Minibinder variants against a TonB C-terminal domain-containing protein

The target is a TonB C-terminal domain-containing protein from a Flavobacteriales bacterium.

Target sequence: MDLRKMKYALLLLLASISSFSFAQKKELIQDKEAILARAAEVFDASLRPGSEVYEAVIAENLIGRYVLQVSFRDKGDISSVFVVDATDHDIRSQNRFKDLVHQCRMPFKMPKGRQYRSEHTFDLNSISR

Starting binder sequence: PAAQIAELRRYYERDLRDLENELRFLREHPEEDGAREAAANVERQIVTLKREYRERIAALRAQ

Co-folded model of the target and the binder:
Amino acid sequence: MDLRKMKYALLLLLASISSFSFAQKKELIQDKEAILARAAEVFDASLRPGSEVYEAVIAENLIGRYVLQVSFRDKGDISSVFVVDATDHDIRSQNRFKDLVHQCRMPFKMPKGRQYRSEHTFDLNSISR
Amino acid sequence: PAAQIAELRRYYERDLRDLENELRFLREHPEEDGAREAAANVERQIVTLKREYRERIAALRAQ
């Protein structure tokens, strides 16, 4: 193998290592209070400009103030969304927003064999449009 | 109203399945802290979901 081929092989290896290093694993959070606090931060961020949920709420003109109980699977996906309360809303907005929340993914993992639930208020009527 | 009823049924069926799966999990893990209270809450949520679904269907049919 000549020197040029060795240099290209090293660059490919370094690029592979760099790509692998950037593909970091989700953090495991074991403490219930920390899990619920982090979930609340994720949901708060979901209603700020630039998030997929926010952009869908704006594009689809969704309205309402919702108190949702959200249950999580260990990998961070959502297993259920239950409407505890809904005001100043319509049915289309409620159903569509439940879809948007159900499609959210937590950027962290939780202990296996347990099911965590949070209750969160989403006020679509007060966000900047 | 047939399209609106079909859409409402799809949402209801998903929500009910999710709650029933959650209830099953809680009943199969009674050793978890608060599992009985959580199961009772999920049972009440299923009752509420069924009642609201029936009311919404009835309202759509009355249009």
């Amino acid at each position: 193998m000549d020197l040029r081929k060795m240099k290209y092989a090293l660059l490919l290896l370094l690029a592979s290592i760099s790509s692998f290093s950037f593909a970091q694993k989700k953090e495991l959070i074991q403490d219930k209070e920390a899990i619920l606090a982090r979930a609340a931060e994720v949901f708060d961020a979901s209603l700020r400009p630039g998030s997929e949920v926010y952009e869908a709420v704006i594009a689809e003109n969704l309205i309402g103030r919702y108190v949702l109980q959200v249950s999580f699977r260990d990998k961070g996906d959502i297993s259920s969304v239950f409407v505890v309360d809904a005001t100043d809303h319509d049915i289309r907005s409620q159903n569509r927003f439940k879809d948007l929340v159900h499609q959210c993914r937590m950027p962290f993992k939780m202990p296996k064999g347990r099911q965590y639930r949070s209750e969160h208020t989403f006020d679509l009527n007060s966000i900047s449009r | 109203p047939a399209a609106q009823i079909a859409e409402l049924r799809r949402y209801y069926e998903r929500d009910l399945r999710d709650l029933e799966n959650e209830l099953r999990f809680l009943r199969e893990h009674p050793e978890e802290d608060g599992a009985r209270e959580a199961a009772a809450n999920v049972e009440r949520q299923i009752v509420t979901l069924k009642r609201e679904y029936r009311e919404r269907i009835a309202a759509l049919r009355a249009q």

All structures and binding outcomes described here come from computational prediction, not from measurement.

Step 1 applies R14->Q + D18->S to the starting binder, the first template. On binder helix 1, R14 forms a salt bridge with target D99 and lies against H102, while binder D18 touches target S79 and S80 and hydrogen bonds to H102. The variant is predicted to bind worse and is dropped. It has no reliable modelled placement; lost polar contacts are a plausible cause, but neither substitution can be singled out.

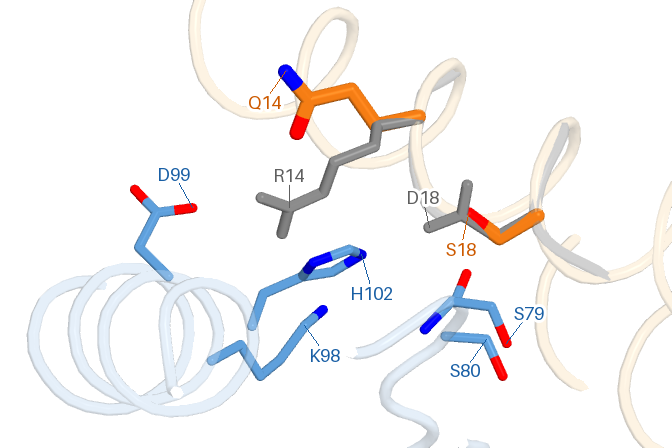
R14->Q + D18->S overlaid on the template's pose, with old side chains gray, new ones orange, and target S79, S80, K98, D99 and H102 blue. Each close-up shows one of several predicted models, with close polar atoms joined by dashes; the text counts only contacts that most of the models share.

Step 2 is A38->D on binder helix 2, where the alanine only grazes target R117. Predicted affinity rises sharply, and this variant becomes the template. D38 rests against R117 and forms a salt bridge with it, so charge pairing likely drives the gain. Binder L26 and H29 also come to touch target R117 and G113, respectively.

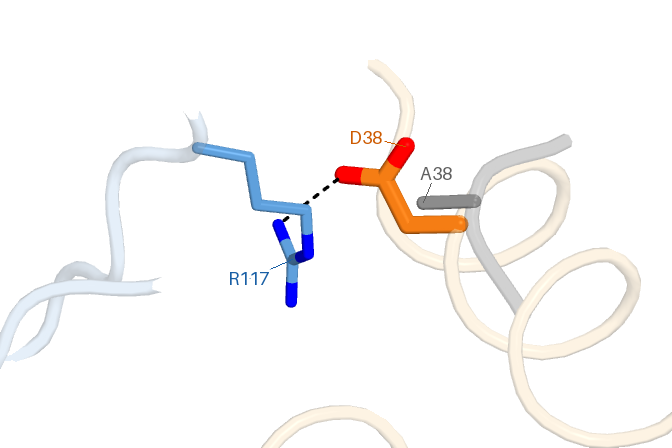
A38->D beside target R117.

Step 3, Y11->W, replaces a helix 1 tyrosine that lies against target N95 and D99 and hydrogen bonds to D99. The calculation strongly disfavors it. No dependable pose emerges, perhaps because tryptophan is bulkier and lacks the hydroxyl.

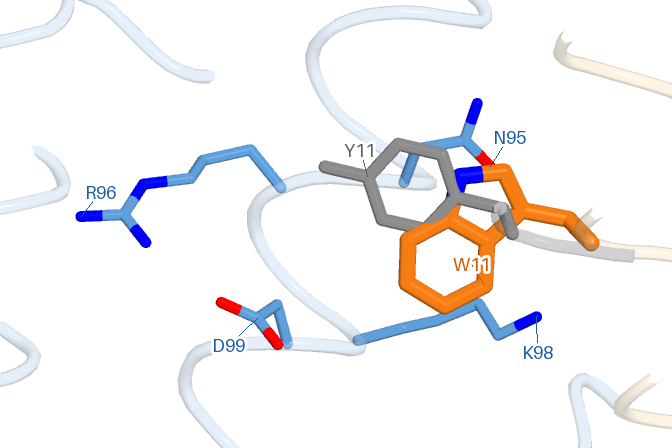
Y11->W with target N95, R96, K98 and D99.

In step 4, D15->Y changes the helix 1 residue that pairs with target K98. Predicted affinity falls steeply. The binder's placement becomes uncertain, and a large neutral ring is presumably a poor substitute for the salt bridge.

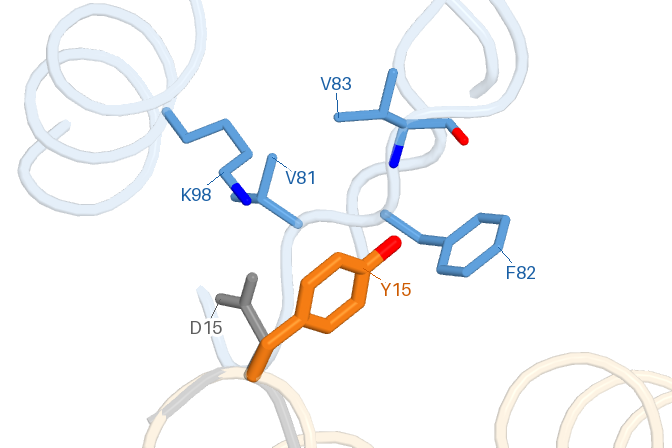
D15->Y overlaid on the template's pose, near target V81, F82, V83 and K98.

Step 5 makes E32->R in the binder's loop, where the glutamate lies along target R114 and forms a salt bridge with it. This variant is predicted to bind much worse. R32 only brushes target G113 and R114, and the contacts of binder L26 and H29 disappear. Repulsion between the arginines is the likely reason.

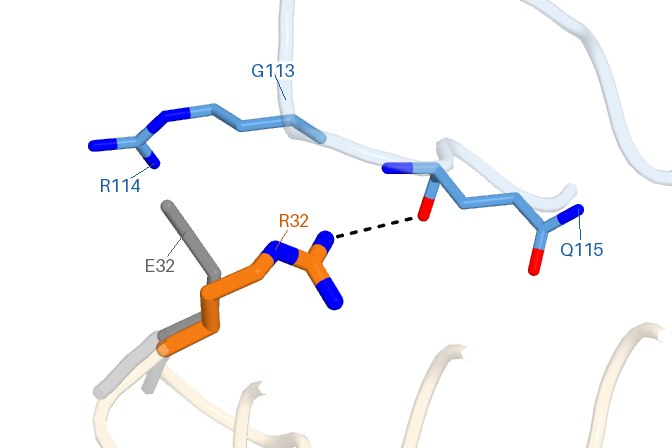
E32->R with target G113, R114 and Q115.

Step 6, E32->D + D38->E, alters the binder acids that pair with target R114 and R117. Predicted affinity is essentially unchanged, and the template stays. Both salt bridges survive. Binder E22 and Q45 gain hydrogen bonds to target Q115 and R117, respectively, while binder L26 loses its contact. These two sites seem to tolerate a change in length, at least in combination.

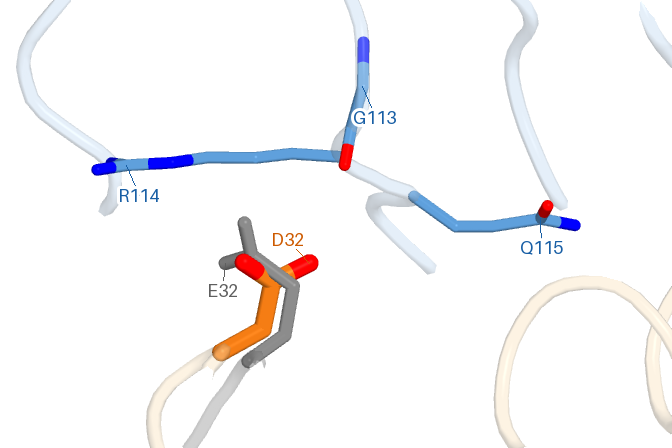
E32->D with target G113, R114 and Q115.

Step 7 is F25->Y, at a helix 1 ring that rests on target G113, R114 and Q115. It is heavily disfavored by the calculation. Y25 hardly reaches those residues, binder H29 leaves target G113, and binder E32 loses its salt bridge. The added hydroxyl may keep the ring from seating, disturbing the neighboring loop.

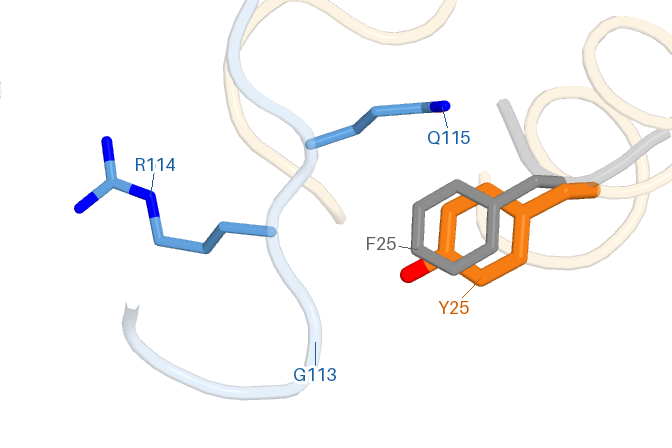
F25->Y with target G113, R114 and Q115.

Step 8 combines R14->Y + Q45->M. Binder R14 contacts target D99 and H102, and Q45, on binder helix 2, hydrogen bonds to target Q69 and leans on F82. Predicted affinity falls a long way. No trustworthy pose is available, though losing the salt bridge, the amide's hydrogen bond or both could account for it.

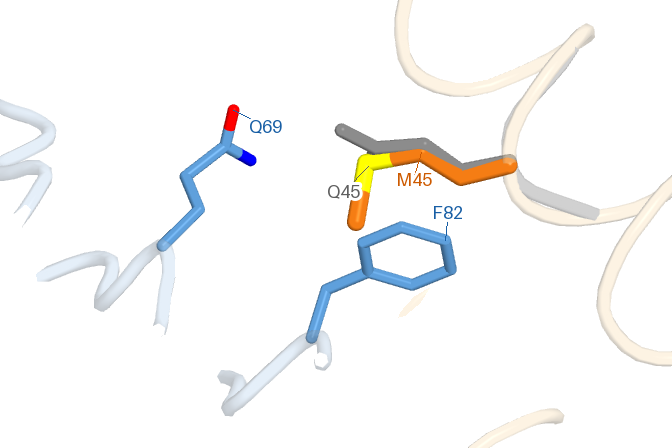
Q45->M overlaid on the template's pose, near target Q69 and F82.

Step 9, F25->S + Q45->L, replaces the ring on target G113 to Q115 and the amide beside target Q69 and F82. The pair is predicted to bind far worse. The model cannot place this binder with any certainty. Serine offers little packing surface and the leucine side chain cannot hydrogen bond, so either may contribute.

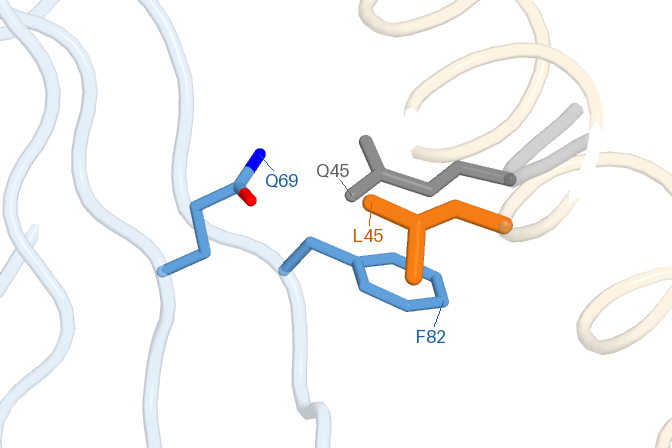
Q45->L with target Q69 and F82.

Step 10 is D18->H + E32->Q. Binder D18 contacts target S79, S80 and H102, and binder E32 pairs with target R114. The calculation strongly disfavors the combination. H18 touches target S80 and H102 and still hydrogen bonds to the latter, but leaves S79. Q32 stays against target R114, trading the salt bridge for a hydrogen bond to the backbone of Q115. Binder H29 and T48 lose touch with target G113 and F82. This step alone cannot assign the loss to either substitution.

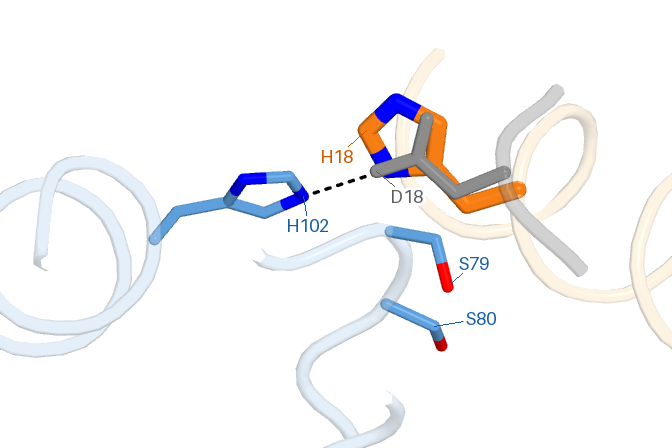
D18->H with target S79, S80 and H102.

Step 11 makes Y11->Q, at the tyrosine lying on target N95 and D99. Predicted affinity falls sharply. The bound arrangement is poorly defined. Since neither glutamine nor tryptophan can stand in, the site probably needs tyrosine's particular combination of ring size and hydroxyl.

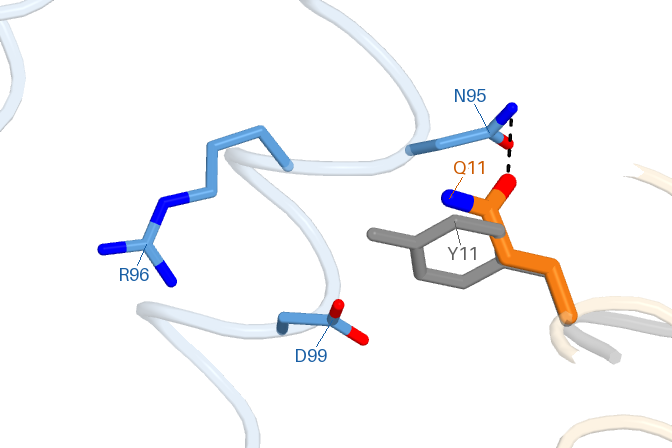
Y11->Q with target N95, R96 and D99.

In step 12, L26->D replaces a helix 1 leucine touching target R117. The variant is predicted to bind much worse. D26 does form a salt bridge with R117, while binder D18 loses contact with target S79. The contacts do not readily explain so large a loss; crowding another acid near binder E22 and D38, or weakening the helix, might.

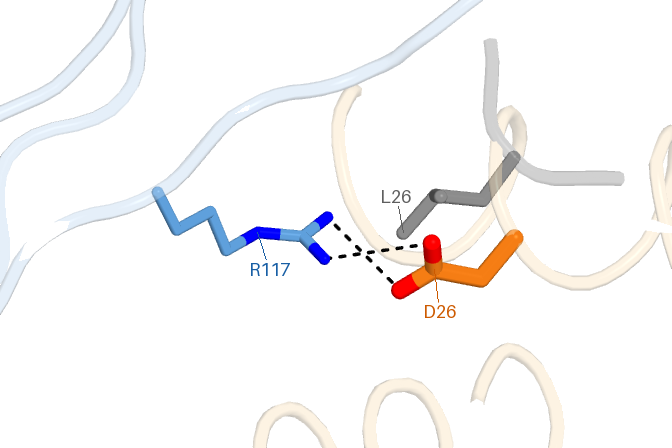
L26->D beside target R117.

Step 13, R14->T, changes only the arginine that meets target D99 and H102. It is strongly disfavored by the calculation. As with the other variants lacking R14, no reliable pose is found, suggesting that arginine's reach and positive charge matter here.

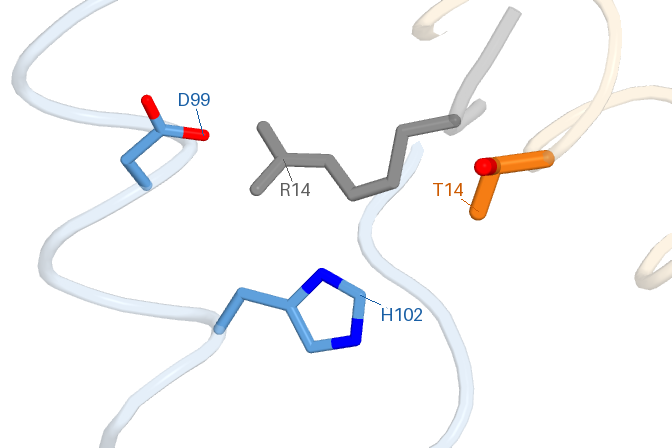
R14->T with target D99 and H102.

Step 14 makes E32->Q alone, at the loop glutamate paired with target R114. Predicted affinity rises markedly, and the substitution joins D38 in the template. Q32 lies against R114 and hydrogen bonds to the backbone of target Q115. Binder D33 gains a salt bridge with target K32, and binder Q45 a hydrogen bond to target R117, although the binder's L26 and H29 contacts and its D38 salt bridge are lost. Unlike a carboxylate, an amide can donate a hydrogen bond, which may let the loop settle differently. The result also points to D18->H as the liability in step 10.

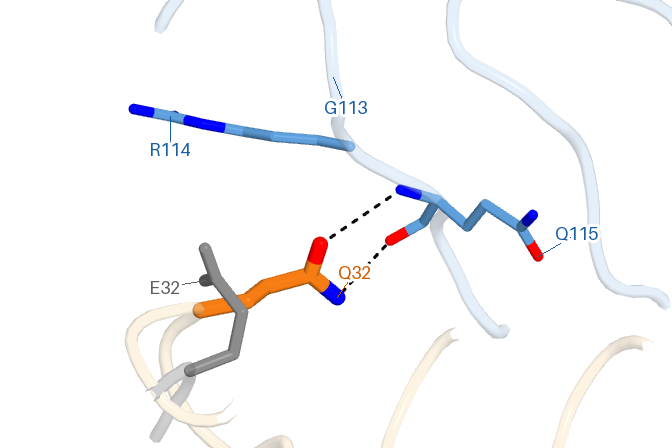
E32->Q with target G113, R114 and Q115.

Step 15 is F25->L, at the ring covering target G113, R114 and Q115. This variant is predicted to bind far worse. L25 only skims Q115, and binder Q32 shifts its hydrogen bond to the backbone of target G113. Binder D38 regains its salt bridge, but the bonds that D33 and Q45 just acquired vanish. Taken with the tyrosine and serine variants, this suggests a need for a flat, nonpolar ring.

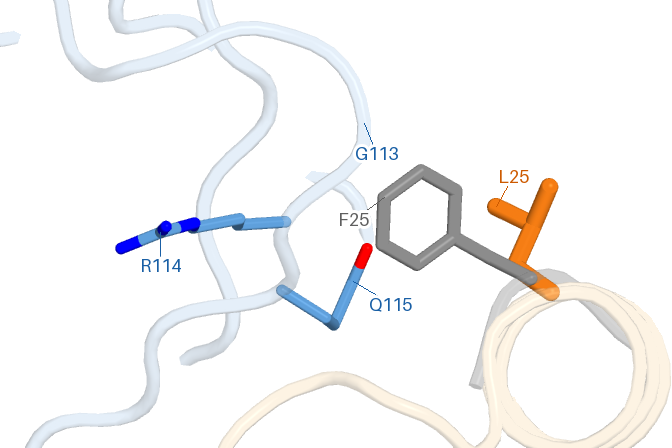
F25->L with target G113, R114 and Q115.

Step 16, D15->E, lengthens the acid paired with target K98. Predicted affinity falls steeply. With no dependable pose, the cause is unclear, but the charge is unchanged, so side-chain length probably matters too.

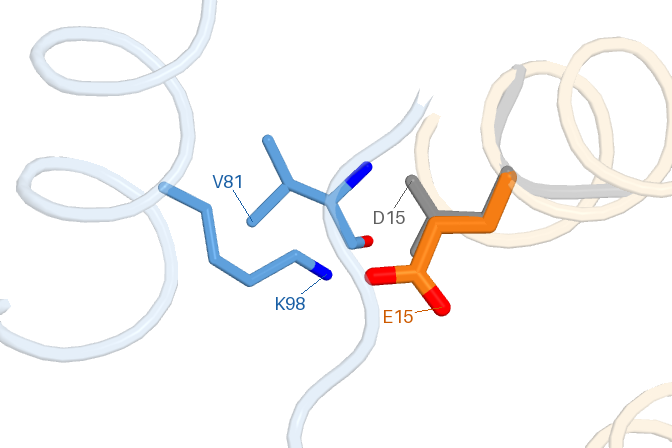
D15->E overlaid on the template's pose, near target V81 and K98.

Step 17 combines L8->E + Q45->N. L8, on binder helix 1, has no steady target contact, while binder Q45 hydrogen bonds to target Q69 and R117 and rests on F82. The pair is favored by the calculation and becomes the template. E8 hydrogen bonds to target N95, and binder N45 keeps the Q69 and F82 contacts but not the R117 bond. Binder N41 now hydrogen bonds to target Q69 and R117, binder V42 touches R117, and binder R14 no longer sits close to the like charge of target K98. The shorter amide may let helix 2 fit more closely, and E8 may steady helix 1, but their effects cannot be separated.

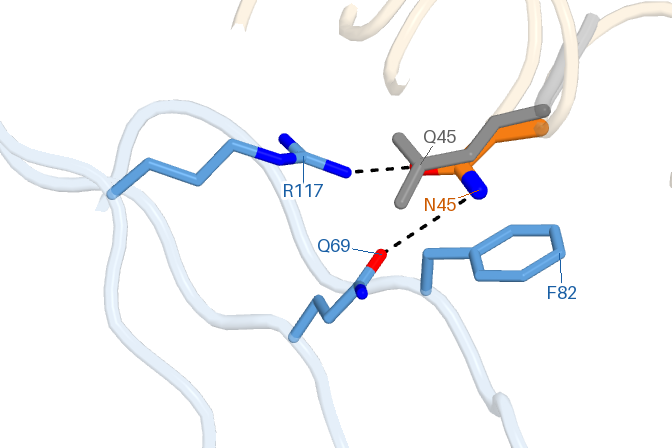
Q45->N with target Q69, F82 and R117.

The best design carries L8->E + E32->Q + A38->D + Q45->N and is predicted to bind far better than the start, with a confidently modelled interface.

Final binder sequence: PAAQIAEERRYYERDLRDLENELRFLREHPEQDGAREDAANVERNIVTLKREYRERIAALRAQ

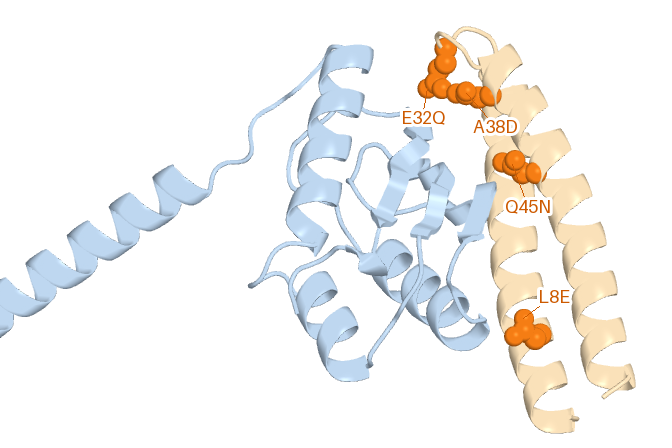
The whole final complex, with the target pale blue, the binder pale orange and side chains that differ from the start as orange spheres.

On binder helix 1, the predictions favor a closely specified set of side chains: tyrosine at 11 against target N95 and D99, arginine at 14 for target D99 and H102, aspartate at 15 for target K98, aspartate at 18 beside target S79, S80 and H102, and phenylalanine at 25 over target G113 to Q115. Binder E22, which bonds to target S71, S80 and R117, and binder T48, on target F82, also form part of the interface but are never varied.

Elsewhere, the predictions favor glutamine at binder position 32 against target R114, with binder D33 reaching target K32, and an acid at 38 facing target R117. Glutamate at 8 and asparagine at 45 are favored as a pair. The predictions argue against a positive charge at 32, aspartate at 26, and even conservative-looking swaps on helix 1 such as Y11->W, D15->E and F25->Y.